# Side-chain changes in a minibinder for an MBL fold metallo-hydrolase

The target is an MBL fold metallo-hydrolase from Candidatus Parcubacteria bacterium, possibly a single domain of it: MVVQYFGDGYFRIASGEATLLIDPPARARAKGGVRLITKIAPGSFLPVARDEVRFPGEYELEGWEIEGVSLQDGASTVYAARREDITMGIFGALRETHLGEVMEKLGSIDIFVCTLPSGKDASFSVAEKALKALEPPLAIVGAEPREASRIMEKFNSRAEQLEKVTVKRKDLTEGERLLVLTPLAK

The starting binder has 63 residues: GSMRLRLNEEIKFLVYADKVDEGKAQIAASFARLGYEVESFEVEDSGDPDTRFVNARIRRAAD

The two are predicted to dock like this:
């Protein structure tokens, strides 16, 4: 699988000819791709496009097996996306609350994909606590350069900063790796 | 492709406080396009005066 980050929560995940777009801008599409939306604005229930997932449930779309679980905030959904024996956990902006309940419902996750929380009072410390508590076998964090520098400083010997990453099943046996992706041009 | 909600799922939606009825209508319409219907809505405080939770119990249509 190849994982790229474009800023503002937007990831592309490619597995052979299959593509998964995470929180893409409205016009970003991939031929034969699936759009996963992890957070919706209040009242944003417009008709769901055929290539889009934004609610909990079980989906089989474009070569992906997807399970979505709602958080209790009325706006967020976390996903497990499976293809070729790899399960991606799609978390959106990482939060420490409710993760245990979500993890129980989703089951085993090979690769965690997330971003730091954003907003006026976006707290790096909340995301840091969640990453340390989860201790994921492999985590991919999309971050702006300043945020990436903070993650690298805090996690030092376990963290690598990249512009993109290629992940193979053999990379999942090494345990506790943190990959920090900085934005590419869209 | 296929979609399948868990049977008798209750899903919590955040809506603006002055658009609850519009929010219910939009939720119902969105799921109807997917072959589901809302059995009931329950509205509760969200902890933010500008929003409400709308809890929707959803089932497969034609059941």
């Amino acid at each position: 699988m190849v994982v790229q980050y474009f800023g503002d929560g937007y990831f592309r995940i490619a597995s052979g000819e299959a593509t998964l777009l995470i929180d893409p801008p409205a016009r970003a599409r991939a031929k034969g791709g699936v759009r996963l939306i992890t957070k919706i604005a209040p009242g944003s229930f417009l008709p769901v496009a055929r290539d889009e997932v934004r609610f909990p449930g079980e989906y089989e779309l474009e070569g992906w097996e997807i399970e979505g679980v709602s958080l209790q905030d009325g706006a967020s959904t976390v996903y497990a996306a499976r293809r070729e024996d790899i399960t991606m956990g799609i978390f959106g902006a990482l939060r420490e609350t409710h993760l245990g309940e979500v993890m129980e419902k989703l089951g085993s996750i090979d690769i965690f994909v997330c971003t730091l929380p954003s907003g006026k009072d976006a707290s790096f410390s909340v995301a840091e606590k969640a990453l340390k508590a989860l201790e994921p076998p492999l985590a991919i964090v999309g971050a702006e350069p300043r945020e990436a520098s903070r993650i690298m400083e805090k996690f030092n010997s376990r963290a690598e900063q990249l512009e993109k990453v290629t992940v193979k099943r053999k990379d999942l046996t090494e345990g506790e790796r943190l990959l920090v992706l900085t934005p590419l041009a869209k | 492709g296929s979609m399948r909600l868990r049977l008798n799922e209750e899903i919590k939606f955040l809506v603006y406080a002055d658009k609850v009825d519009e929010g219910k209508a939009q939720i119902a319409a969105s799921f109807a396009r997917l072959g589901y219907e809302v059995e009931s809505f329950e509205v509760e405080d969200s902890g933010d005066p500008d929003t409400r939770f709308v809890n929707a119990r959803i089932r497969r249509a034609a059941d």

At the site, the binder's first strand pairs with the target strand carrying Glu58 and Tyr59. Its second strand lies against the target loops around Pro42 and Gly74, and its first helix covers the target's Phe45 and Phe55.

All structures and outcomes here come from computation, and none is an experimental measurement. Changes are always to the binder, and each candidate is built from and compared with the running best.

## The helix and its neighbors

What happens when the helix takes Ala29→Glu and Ser30→Ala?

Result: The pair is predicted to strengthen binding greatly and becomes the running best. Ala29 had no stable contact, whereas Glu29 rests against target Leu46. Ser30 hydrogen-bonded to the backbone of target Phe45, while Ala30 sits against Phe45 and Phe55. Binder Gln26 gains hydrogen bonds to the target backbone at Gly43 and Phe45, and binder Leu34 reaches target Val48. A small nonpolar residue plausibly suits this aromatic patch, though neither change is tested alone.

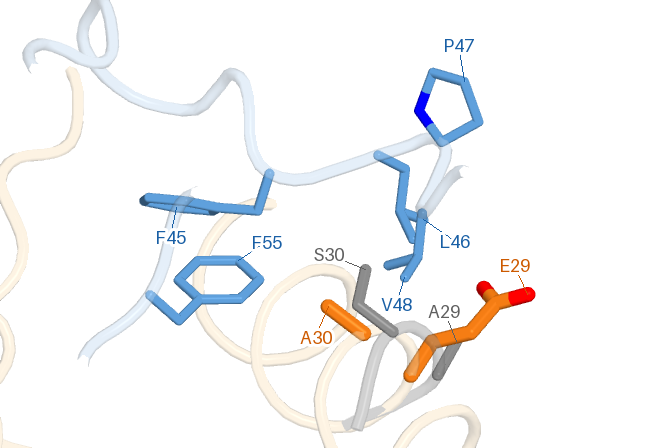
Ser30→Ala and Ala29→Glu near target Phe45, Leu46 and Phe55, with old side chains gray, new ones orange and target residues blue. Only one of the repeated predictions is pictured each time, with dashes for its possible hydrogen bonds; some don't hold up in repeat predictions, and the text doesn't count them.

How does Glu9→Tyr in a loop fare with Gln26→Arg in the helix?

Result: This candidate is computed to be strongly unfavorable and is dropped. No reliable binding arrangement emerges. Glu9 had no lasting target contact, but Gln26 hydrogen-bonded to target Gly43 and Phe45 and lay against Leu46. The longer, charged arginine may fit that loop poorly.

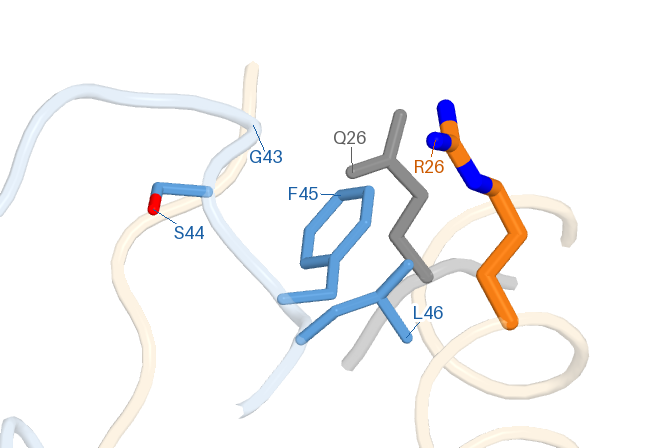
Gln26→Arg beside target Gly43, Phe45 and Leu46.

What is the effect of Leu34→Ala, further along the helix?

Result: This change alone is predicted to weaken binding sharply, so leucine stays. Leu34 covered target Val48 and Phe55, and with alanine the complex cannot be modelled with confidence. A methyl group is probably too short to span this hydrophobic surface.

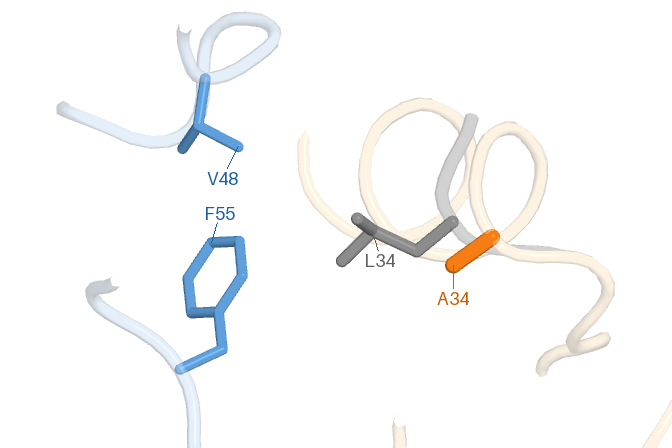
Leu34→Ala with target Val48 and Phe55.

What follows from Ile27→Asp in the helix and Phe53→Trp in the fourth strand?

Result: Predicted binding is much weaker, and neither change is kept. Ile27 touched target Phe45, a contact Asp27 loses. Trp53 retains the phenylalanine's contact with target Asp73 and adds Gly74. The binder also shifts, with its Arg4 pairing to target Glu60 instead of Glu58. A carboxylate in a nonpolar patch is the likelier culprit, although tryptophan may contribute.

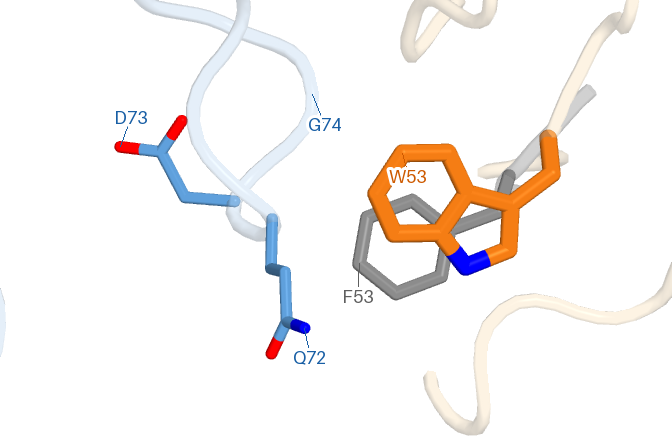
Phe53→Trp beside target Asp73 and Gly74.

## The second strand and the helix face

How does the interface respond to Tyr16→Met in the second strand and Glu29→Gln in the helix?

Result: The pair is computed to be highly unfavorable and is set aside. Met16 only grazes target Pro42, where tyrosine sat firmly, and Gln29 loses target Leu46. Hydrogen bonds from binder Leu14 to target Gly43 and from binder Gln26 to target Phe45 also disappear. Aromatic rings stack well on proline, which may favor tyrosine here.

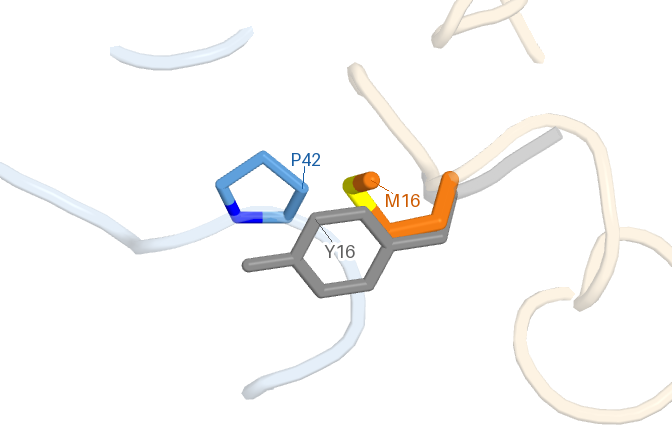
Tyr16→Met next to target Pro42.

What do Ile11→Arg and Leu14→Met do in the second strand?

Result: They are predicted to weaken binding severely, and the running best stands. Ile11 lay against target Pro56. Leu14 touched target Pro42 and made backbone hydrogen bonds with Gly43 and Gly74. The new binder has no dependable placement, so it is unclear whether the added charge or the more flexible methionine matters more.

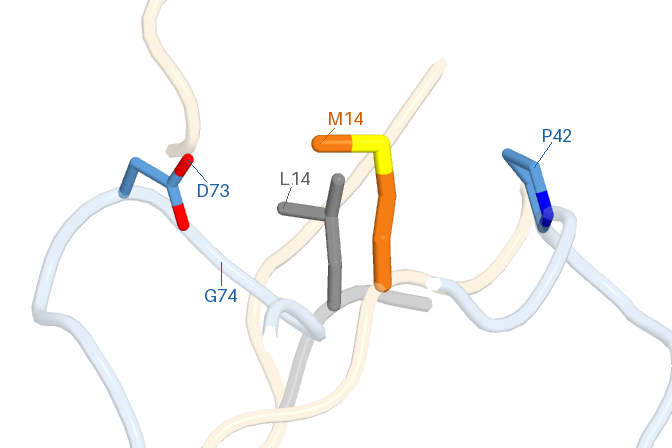
Leu14→Met with target Pro42, Asp73 and Gly74.

What about Tyr16→Thr together with Glu29→Leu?

Result: The computed effect is very unfavorable, and both are discarded. Thr16 no longer reaches target Pro42, Leu29 does not hold target Leu46, and binder Gln26 loses its bond to target Phe45. Threonine is probably too short. The contacts do not explain why glutamate keeps Leu46 when glutamine and leucine do not, and both were tried alongside the loss of Tyr16.

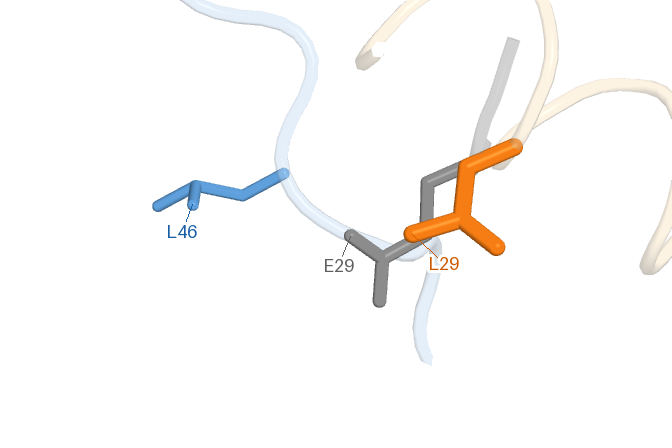
Glu29→Leu near target Leu46.

How does the helix fare with Gln26→Arg and Phe31→Trp?

Result: A steep loss of binding is predicted, leaving the running best unchanged. Gln26 gripped the target's Gly43–Leu46 loop and Phe31 met target Phe55, but their replacements yield no trustworthy complex. Arg26 has now accompanied different partners with the same outcome, which casts suspicion on it without clearing the bulkier tryptophan.

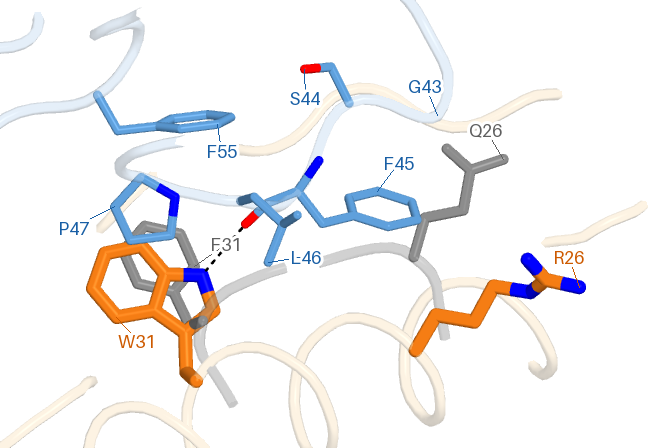
Gln26→Arg and Phe31→Trp facing target Gly43, Phe45, Leu46 and Phe55.

What comes of Met3→His near the N-terminus and Ala30→Trp in the helix?

Result: This combination is computed to be strongly unfavorable and is not carried forward. Met3 rested on target Tyr59, whereas His3 merely brushes Leu61. Trp30 keeps target Phe55 but loses Phe45. Binder Gln26 gives up its bond to Phe45 and binder Leu34 leaves target Val48, suggesting that the large ring props the helix away.

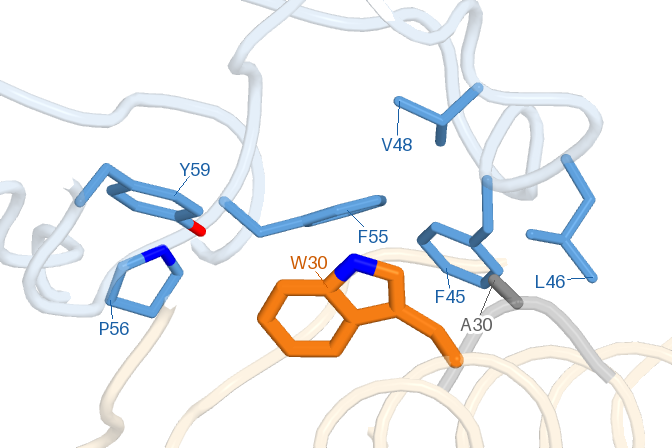
Ala30→Trp among target Phe45, Val48 and Phe55.

What happens with Val15→Tyr in the second strand and Glu29→Val in the helix?

Result: Binding is predicted to weaken greatly, so neither is adopted. Val15 touched target Phe45 and Glu29 touched Leu46, but the new arrangement is too uncertain to read. Tyrosine might crowd Phe45, and β-branched valine generally suits helices poorly.

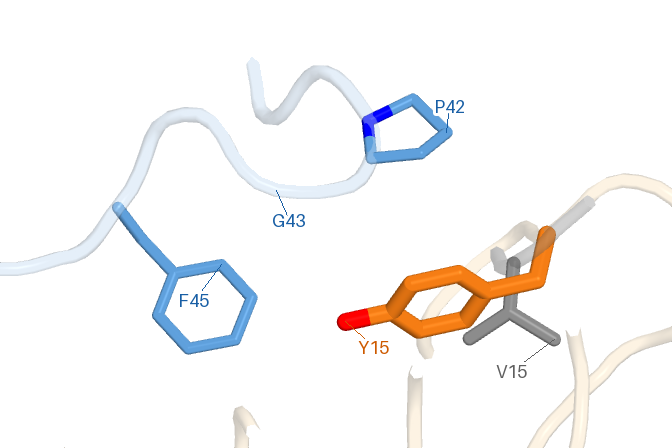
Val15→Tyr near target Pro42, Gly43 and Phe45.

What is the outcome of Lys12→Asn in the second strand and Ala30→Tyr in the helix?

Result: The prediction is again highly unfavorable, and the running best remains. Lys12 lay along target Gln72 and Gly74, and Ala30 against Phe45 and Phe55. No convincing complex replaces these contacts. Taken with Trp30, this suggests little room at position 30, though each aromatic came with another change.

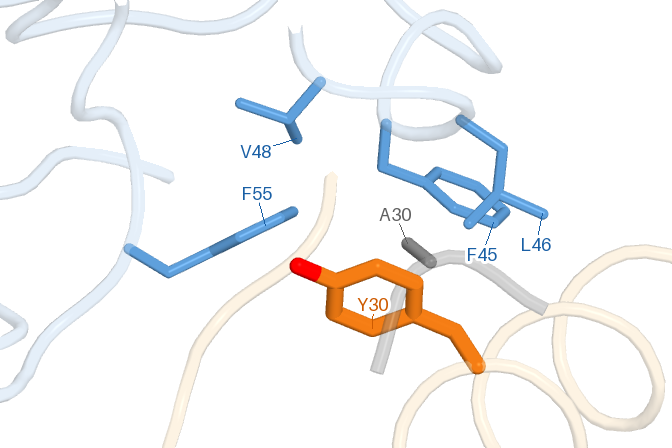
Ala30→Tyr with target Phe45, Leu46 and Phe55.

## The strands and their adjoining loops

How do Ile11→Lys and Lys12→Arg affect the second strand?

Result: They are predicted to weaken binding and are not retained. Lys11 still touches target Pro56. Arg12 keeps target Gly74 and hydrogen-bonds to the backbone of Gln72, where lysine simply packed. However, binder Leu14 loses target Pro42, and both it and binder Gln26 lose their bonds to target Gly43. The new bond apparently fails to offset loosening nearby.

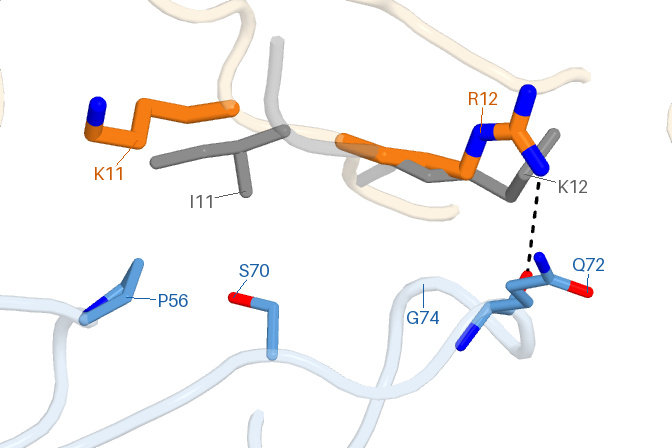
Lys12→Arg and Ile11→Lys beside target Pro56, Gln72 and Gly74.

What does Asn8→Ala do in the loop after the first strand?

Result: The change is computed to be favorable and joins the running best. Asn8 had no persistent contact, while Ala8 nestles against target Pro56 and forms a backbone hydrogen bond with it. The first strand realigns: binder Arg4 pairs with target Glu60 instead of Glu58, Leu5 meets target Tyr59, and Met3 meets target Leu61. Binder Ser2 loses its bond to Glu60, and binder Arg6 its salt bridge to target Glu67. The smaller side chain probably lets the backbone approach more closely.

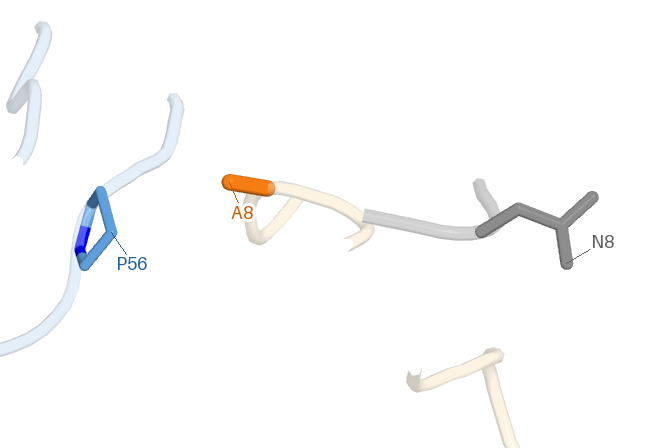
Asn8→Ala at target Pro56, with the old binder overlaid on the new pose.

What results from Lys12→Pro in the second strand and Ile27→Leu in the helix?

Result: Stronger binding is predicted, and this candidate becomes the running best. Lys12, which by now hydrogen-bonded to target Gln72, gives way to a proline lying against Gln72 and Gly74. Leu27 preserves the contact with target Phe45, while binder Arg33 loses target Leu46. Proline may stiffen the strand and leucine favors helices, but the contacts do not settle which helps.

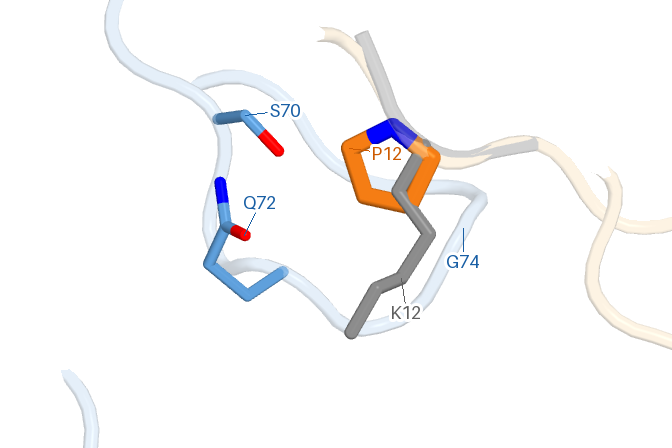
Lys12→Pro with target Ser70, Gln72 and Gly74.

What is the effect of Met3→Arg near the N-terminus and Arg33→His in the helix?

Result: Predicted binding is essentially unchanged, so the running best is kept. Arg3 retains methionine's contacts with target Arg50 and Leu61 and adds a hydrogen bond to the Arg50 backbone. His33 touches target Val48, as arginine did. Binder Leu7 gains target Phe55, but binder Gln26 loses its bond to target Gly43. Gains and losses may cancel.

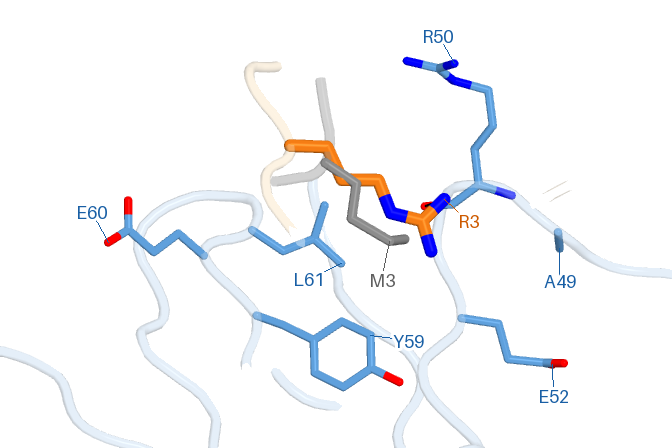
Met3→Arg near target Arg50 and Leu61.

How does the first strand fare with Leu5→Lys and Arg6→Asn?

Result: The pair is computed to be markedly unfavorable, a large setback that is not kept. Lys5 retains target Tyr59 and adds Leu61, and Asn6 preserves the backbone bond with target Glu58. Binder Pro12 moves from target Gln72 to Ser70, and binder Ala30 and Arg33 gain target Leu46. These contacts do not explain the loss. Possibly lysine sits poorly among nonpolar groups, or acidic Glu58 favors a neighboring arginine.

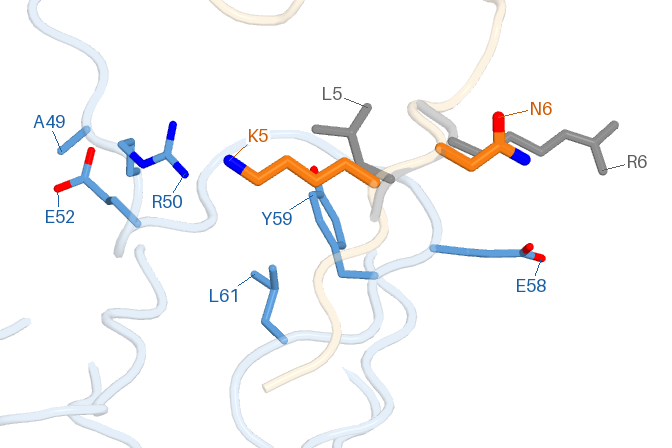
Leu5→Lys and Arg6→Asn along target Glu58, Tyr59 and Leu61.

## What the target wants

The overall best carries Asn8→Ala, Lys12→Pro, Ile27→Leu, Ala29→Glu and Ser30→Ala. It has a confidently modelled interface and is predicted to bind far more strongly than the start.

Its sequence is: GSMRLRLAEEIPFLVYADKVDEGKAQLAEAFARLGYEVESFEVEDSGDPDTRFVNARIRRAAD

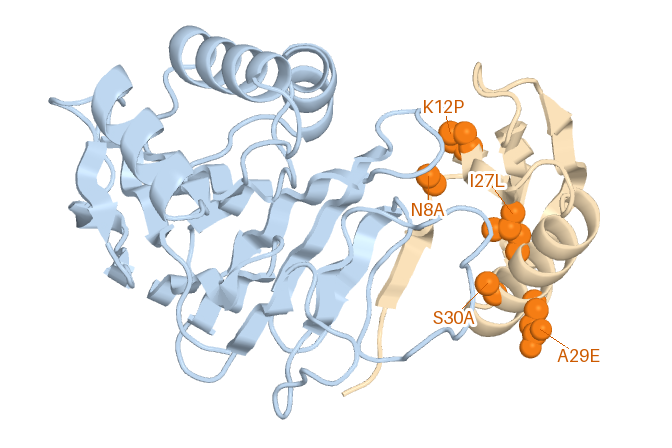
The final complex, with the target pale blue, the binder pale orange and side chains that differ from the start as orange spheres.

The predictions favor nonpolar cover for target Phe45, Val48 and Phe55, supplied by binder Phe13, Val15, Leu27, Phe31 and Leu34, with a small alanine at 30. Binder Gln26 provides hydrogen bonds to the target's Gly43 and Phe45 backbone, and Glu29 lies against target Leu46.

Along the strands, they favor backbone pairing from binder Arg4, Arg6, Ala8 and Leu14, with Leu5 on target Tyr59, Ala8 and Ile11 on target Pro56, Pro12 beside target Gln72 and Gly74, and aromatic Tyr16 on target Pro42. Binder positions 3 and 33 appear more tolerant.

The clearest thing to avoid is shrinking binder Leu34 to alanine. On the less certain evidence of paired changes, the predictions also disfavor aromatics at 30, arginine at 26, replacing Tyr16 or Glu29, and charged side chains at 5, 11 or 27.